Biochemist: This site on a STAS/SEC14 domain-containing protein from Ramlibacter combines a strand, helices and loops, with greasy side chains lying among charged ones. How can a minibinder cover the nonpolar surface while satisfying the polar groups it takes away from water?

The target sequence is MRDTPFSRMAMATNIKVIHPRDFLRARPDGQIDLESSKHMLSELAAASAELEQLHVLIDIRNVTGRLGADELHELASALPSFGETFLSRTAVLCPRDRFDNARFFSLLAASHGFRQLRAFLTYEDAMEWLESPLDT

The 67-residue starting binder is MSWTVEARLQGFEGLEAQIQRVRDRNGNPAYLVRFRFEGREYVLLVPAETLREAIRELKRFVRRREQ

Structural biologist: We can approach that mutant by mutant, comparing each with the parent sequence, meaning the best design up to that point. Every structure and outcome here is computed, not measured. In the starting model, the binder's first strand pairs with a target strand, while a binder helix lies against the target helix bearing Glu43 and Glu50.

Biochemist: What does L51A do in the binder's helix?

Structural biologist: It is predicted to weaken binding greatly. Binder Leu51 rests against target Ala47 and makes a backbone hydrogen bond to target Glu43. With alanine, the binder cannot be placed reliably. Alanine has the same backbone, so the missing nonpolar bulk is the likely cause.

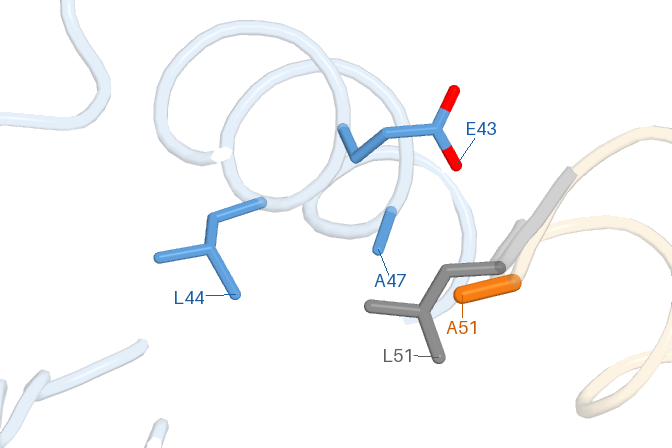
L51A laid onto the parent's pose, with the old side chain gray, the new one orange, and target Glu43, Leu44 and Ala47 blue. The close-ups each come from a single predicted structure, whose polar contacts are dashed; the text goes by what most predictions agree on, which may be fewer bonds.

Biochemist: And G14T, in a binder loop?

Structural biologist: That is computed to be highly unfavorable. Gly14 has no persistent contact with the target, yet the mutant lacks a dependable docking position. Contacts don't explain this, though the loop may need a conformation that glycine adopts more easily than threonine.

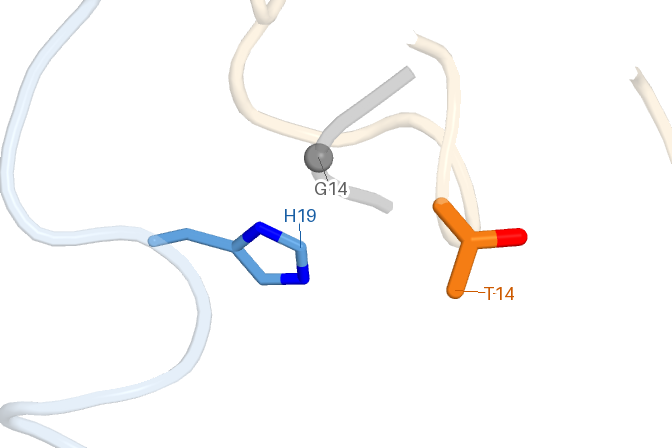
G14T overlaid on the parent's pose, with target His19.

Biochemist: What about Q10F?

Structural biologist: Predicted binding is much weaker. In the binder's loop, Gln10 touches target His19 and Arg21, with a backbone hydrogen bond to Asp22. Phenylalanine keeps that bond and trades His19 for target Pro20, while binder Arg52 loses contact with target Ala49. A bulky, rigid ring may sit poorly against this largely polar target loop.

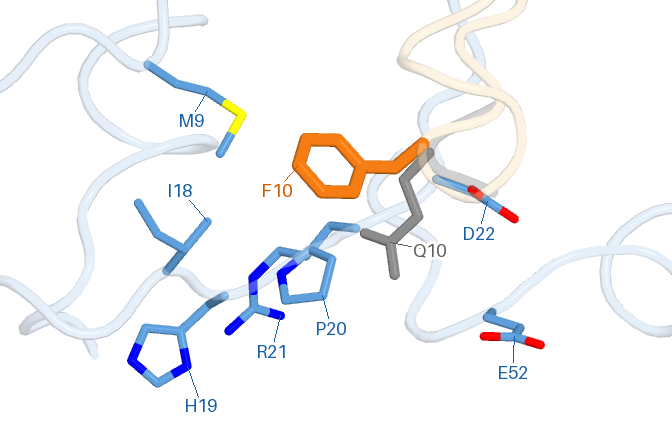
Q10F with nearby target residues, including His19, Pro20, Arg21 and Asp22.

Biochemist: How does V5L fare on the binder's first strand?

Structural biologist: It is predicted to weaken binding severely. Val5 nestles against target Leu24 and Ala26, whereas the leucine mutant has no trustworthy bound arrangement. Valine is compact and branches next to the backbone, which suits strands. Leucine is longer and may fit this space less well.

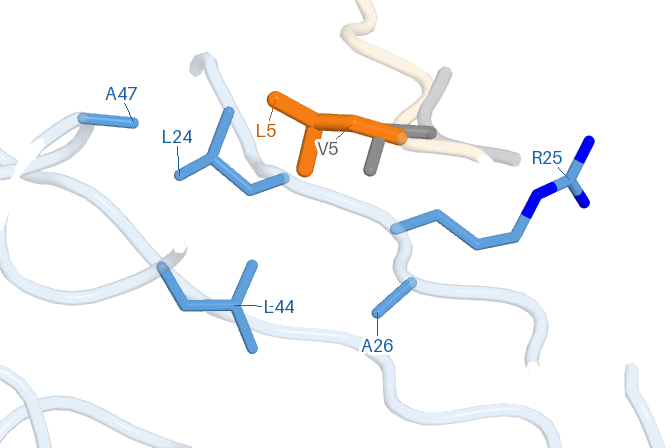
V5L among target Leu24, Arg25, Ala26, Leu44 and Ala47.

Biochemist: And W3F, on the same strand?

Structural biologist: This substitution is predicted to strengthen binding, and it enters the parent sequence. Binder Trp3 lies against target Pro28, His39 and Met40. Phe3 keeps Pro28 and Met40 and meets Glu43 in place of His39, although binder Val5 loses touch with target Ala26. The smaller ring seems to settle better between the target's strand and helix.

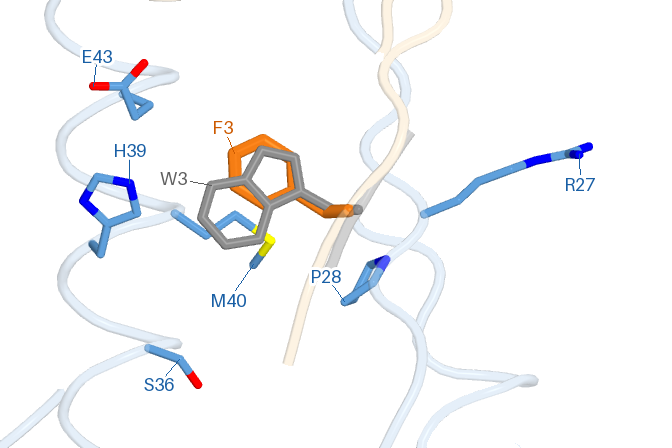
W3F with target Pro28, His39, Met40, Glu43 and their neighbors.

Biochemist: What happens with Q18E, on the binder's second strand?

Structural biologist: It is computed to be strongly unfavorable. Neither glutamine nor glutamate holds a contact with the target here, but the binder shifts, and its Gln10 loses a contact with target Pro20 present in the current parent. The added charge could act indirectly; the contacts leave the cause open.

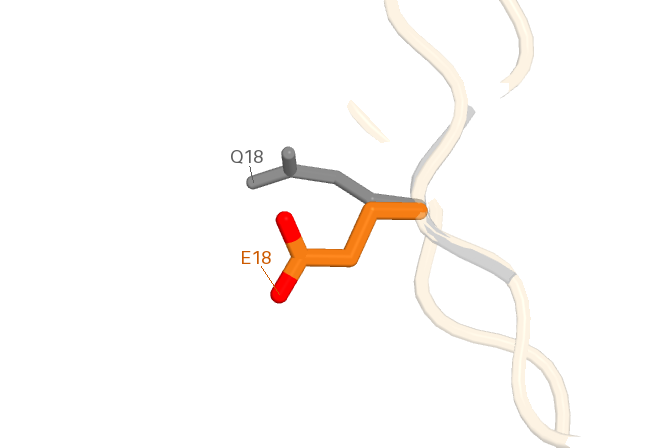
Q18E with the old binder laid onto the new pose and no target residue near enough to draw.

Biochemist: How about E57R in the binder's helix?

Structural biologist: The charge reversal is predicted to weaken binding. Neither side chain engages the target consistently, so the contacts offer no explanation, and Glu57 stays.

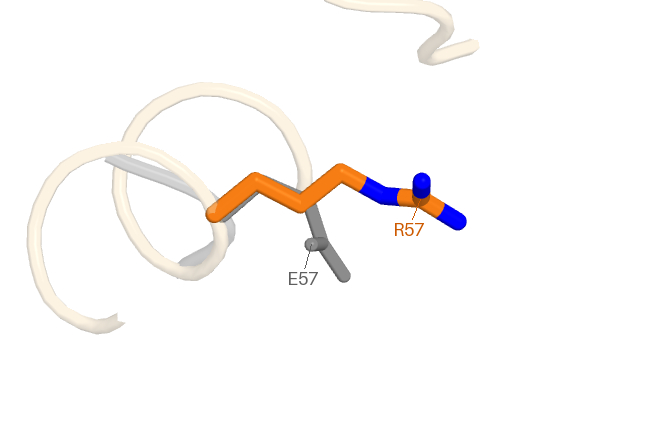
E57R, with no target residue within drawing distance.

Biochemist: What does the binder substitution L51G give?

Structural biologist: A large predicted weakening of binding. In this parent, binder Leu51 leans on target Leu44 and Ala47, alongside its backbone hydrogen bond to Glu43. Glycine, like alanine, leaves no reliable placement. Both results suggest that this patch needs a substantial hydrophobic side chain, and glycine may also loosen the helix.

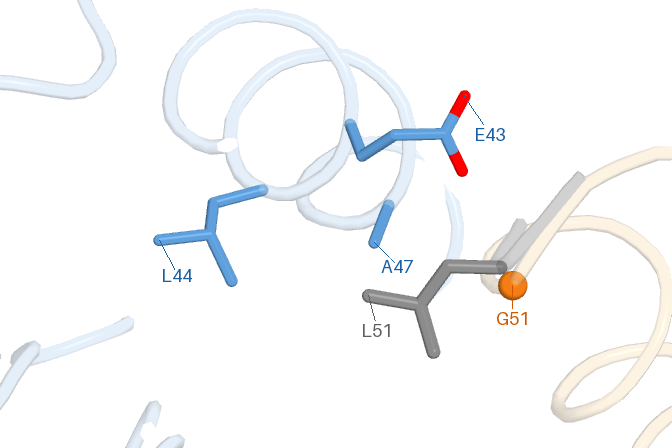
L51G superimposed on the parent's pose, with target Glu43, Leu44 and Ala47.

Biochemist: And A7V, back on the first strand?

Structural biologist: It is computed to be roughly neutral. Binder Ala7 only grazes target Phe23 and Leu24, while valine reaches the target's Leu51. The new nonpolar contact brings no clear gain, so the parent sequence keeps alanine.

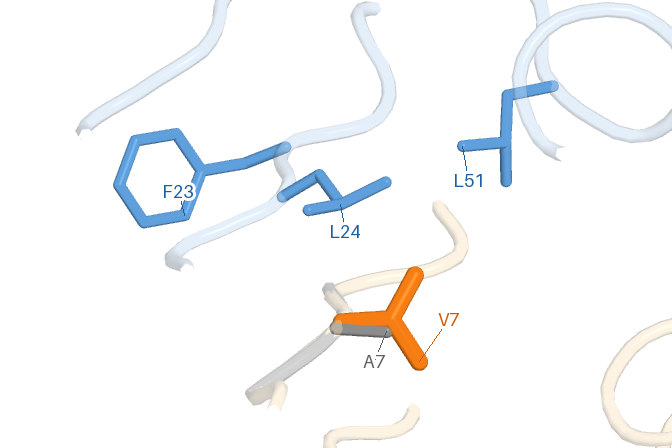
A7V beside target Phe23, Leu24 and Leu51.

Biochemist: What is the effect of R56H?

Structural biologist: Binding is predicted to weaken. Arg56, on the binder's helix, lies against target Glu50 and forms a salt bridge with it. Histidine still touches Glu50 but offers a hydrogen bond instead, and binder Arg52 loses its own bridge to that glutamate. Being shorter and mostly uncharged, histidine probably complements the carboxylate less well.

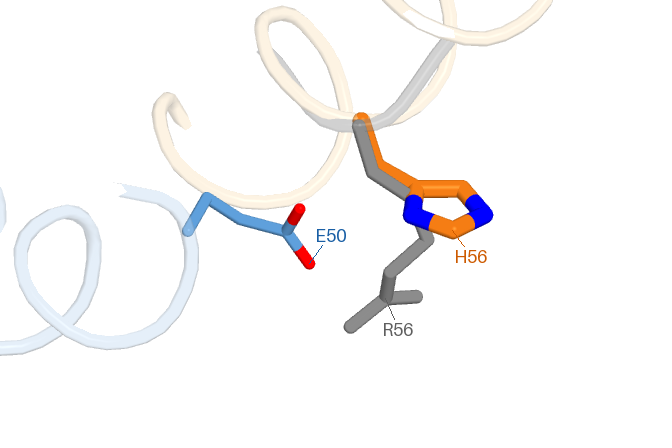
R56H next to target Glu50.

Biochemist: What about T4W?

Structural biologist: That one is computed to be unfavorable. Binder Thr4 pairs backbone to backbone with target Arg27, and tryptophan preserves the bond. Binder Ser2 even gains a hydrogen bond to target Asp29, so the contacts don't account for the decline. Threonine's preference for strands may matter.

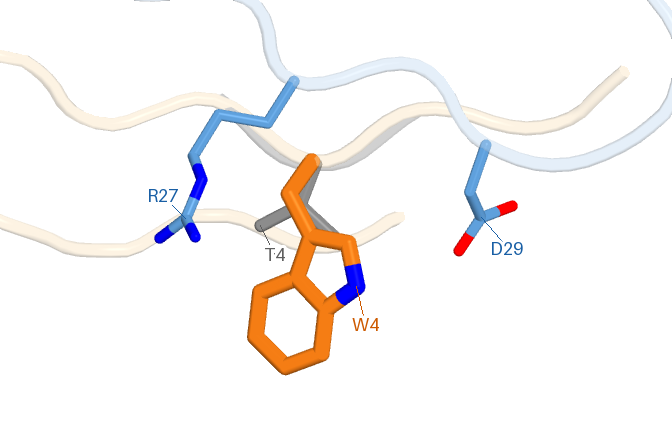
T4W with target Arg27 and Asp29.

Biochemist: And M1Q, at the binder's amino terminus?

Structural biologist: It is predicted to weaken binding. Met1 spreads over target Pro28, Ile32, Ser36 and Ser37. Glutamine keeps only Ser36, to which it hydrogen bonds, and binder Ser2 gains a hydrogen bond to target Asp29. These polar additions apparently fail to repay the lost nonpolar packing.

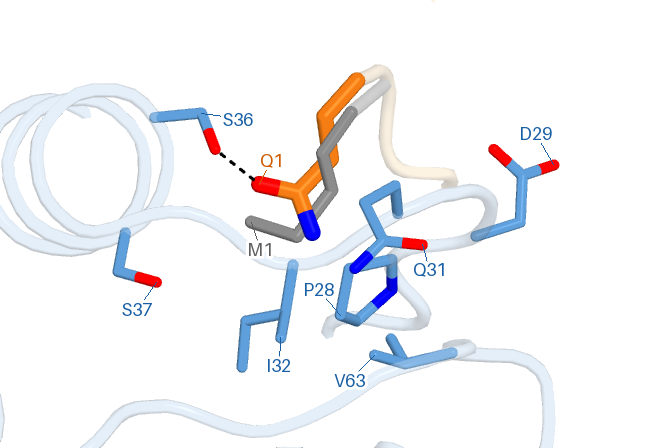
M1Q amid target residues including Pro28, Asp29, Ile32, Ser36 and Ser37.

Biochemist: How does F3V compare with the parent sequence?

Structural biologist: It is computed to be very unfavorable. Binder Phe3 contacts target Pro28, Met40 and Glu43. Valine retains Pro28 and Met40 and picks up Ala26, but gives up Glu43, and binder Val5 comes away from target Leu24. Valine is probably too small to fill the space the ring occupies.

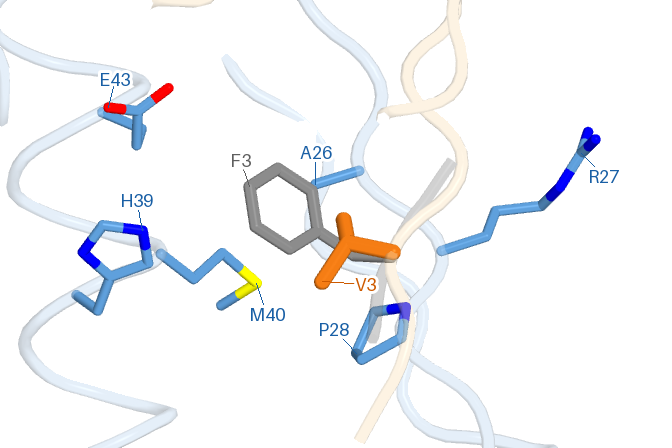
F3V with target Ala26, Pro28, Met40, Glu43 and nearby residues.

Biochemist: What does Q10A do?

Structural biologist: Alanine is computed to be favorable and joins Phe3 in the parent sequence. Binder Gln10 touches target Pro20 and Arg21; Ala10 keeps Pro20 and the backbone hydrogen bond to target Asp22. Taken with the phenylalanine result here, this suggests that a small side chain lets the loop make its backbone bond with less crowding.

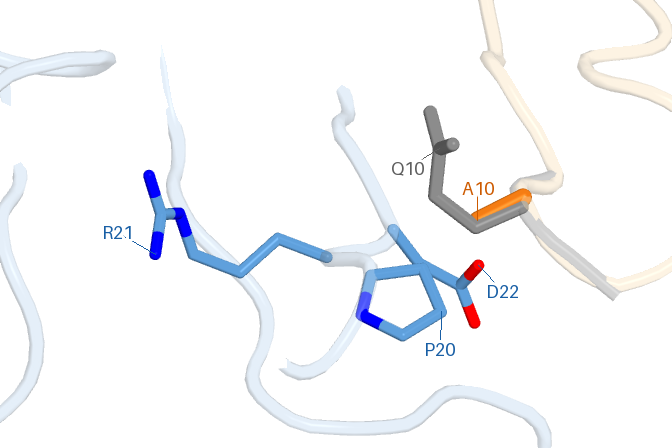
Q10A beside target Pro20, Arg21 and Asp22.

Biochemist: And V5Y?

Structural biologist: Tyrosine is predicted to weaken binding. Binder Val5 sits on target Leu24, whereas Tyr5 meets Ala26 and Leu44 instead. Binder Met1 gains contacts with target Asp29 and Gln31, and the binder's Arg21 forms a salt bridge to target Glu43, but binder Phe3 loses Glu43. As with leucine, a larger residue seems to disturb the fit, despite the added contacts.

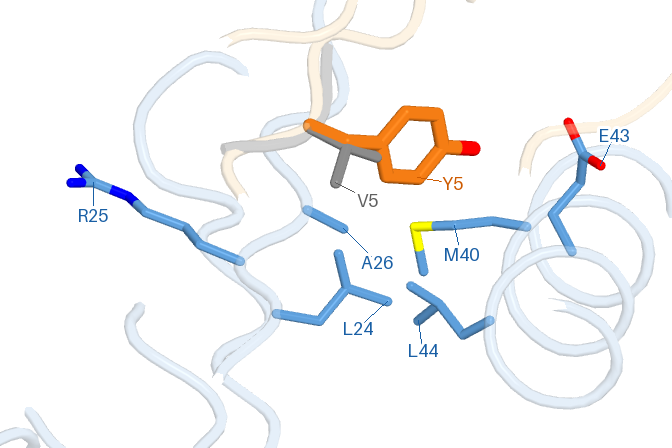
V5Y with target residues including Leu24, Ala26, Glu43 and Leu44.

Biochemist: What happens with F3W in this background?

Structural biologist: Restoring tryptophan is predicted to weaken binding sharply. The binder's ring again touches target His39 in place of Glu43, keeping Pro28 and Met40. The preference for phenylalanine thus holds with either glutamine or alanine at binder position 10.

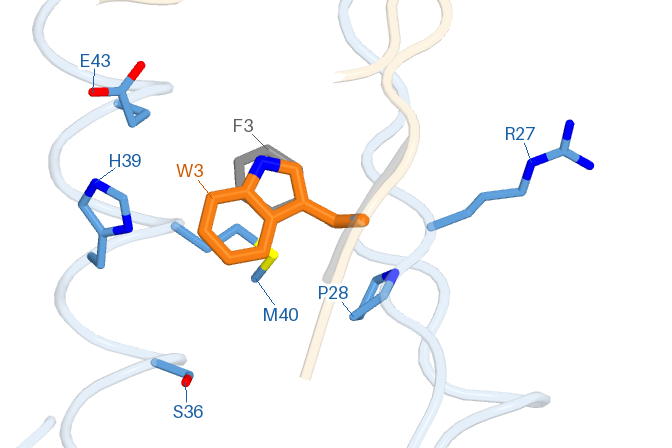
F3W near target Pro28, His39, Met40 and Glu43.

Biochemist: How about L9F, in the loop after the binder's first strand?

Structural biologist: It is predicted to strengthen binding and is carried forward. Leu9 merely brushes target Asp22 and Leu51, while Phe9 rests against that leucine. Binder Ala10 loses target Pro20, and binder Arg52 loses target Ala49, but better coverage of the target's leucine plausibly outweighs both.

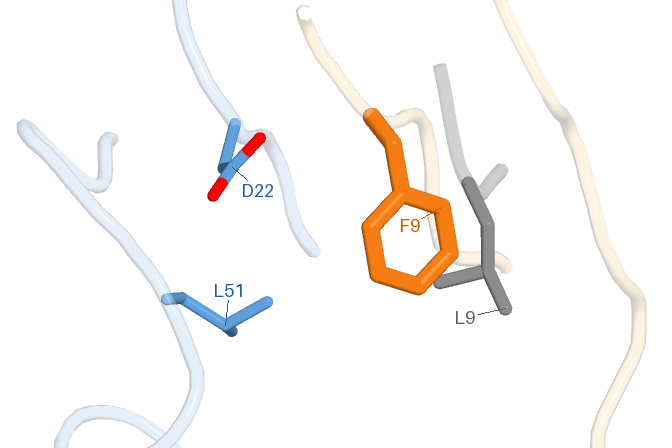
L9F with target Asp22 and Leu51.

Biochemist: And F9V?

Structural biologist: Valine is computed to be highly unfavorable, so Phe9 stays. The contact with target Leu51 disappears, leaving a faint touch on target Asp22, and binder Met1 loses target Ser37. Valine, leucine and phenylalanine together suggest that this position needs enough reach to cover the target's leucine.

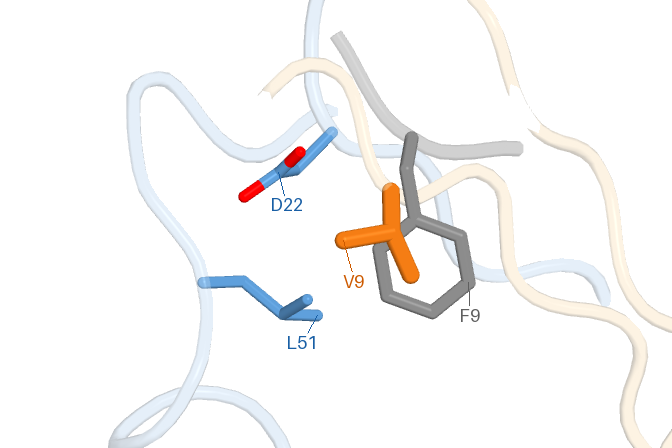
F9V alongside target Asp22 and Leu51.

Biochemist: Which design comes out best overall?

Structural biologist: The one carrying W3F/L9F/Q10A. It is predicted to bind far more strongly than the starting binder, and its interface is modelled with confidence.

Its sequence is MSFTVEARFAGFEGLEAQIQRVRDRNGNPAYLVRFRFEGREYVLLVPAETLREAIRELKRFVRRREQ

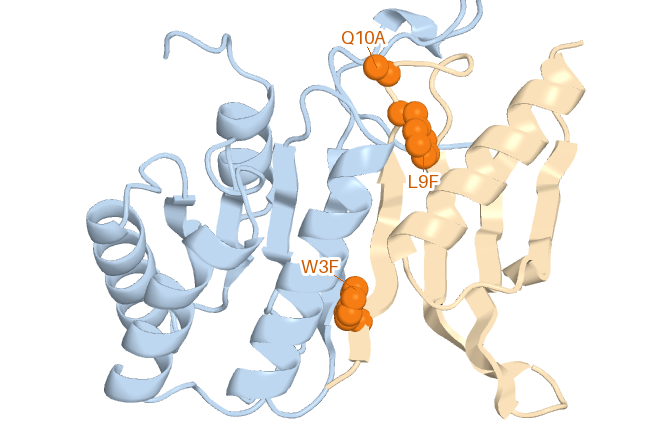
The whole final complex, with the target pale blue, the binder pale orange and the side chains that differ from the start as orange spheres.

Biochemist: So what does this target want from a binder?

Structural biologist: The predictions favor a paired strand with nonpolar side chains of well-matched size. Binder Ser2, Thr4, Glu6 and Arg8 bond to the backbone of target Asp29, Arg27, Arg25 and Phe23, respectively. Around them, the favored choices are methionine at position 1, phenylalanine at 3 against target Pro28 and Met40, compact valine at 5, phenylalanine at 9 against target Leu51, and small alanine at 10.

On the binder's helix, the models favor leucine at 51 over target Ala47, and arginine at 56, which joins Arg52 in pairing with target Glu50. Other modelled salt bridges link binder Glu6 to target Arg25 and Arg27, binder Arg8 to target Glu131, and binder Glu13 to target Lys16, though no mutant tests them.

The predictions argue against shrinking binder positions 9 or 51, enlarging 5 or 10, putting valine or tryptophan at 3, or using glutamine at 1, tryptophan at 4 or histidine at 56. They also favor keeping binder Gly14, Gln18 and Glu57, where substitutions weaken predicted binding even though those residues make no lasting contact with the target.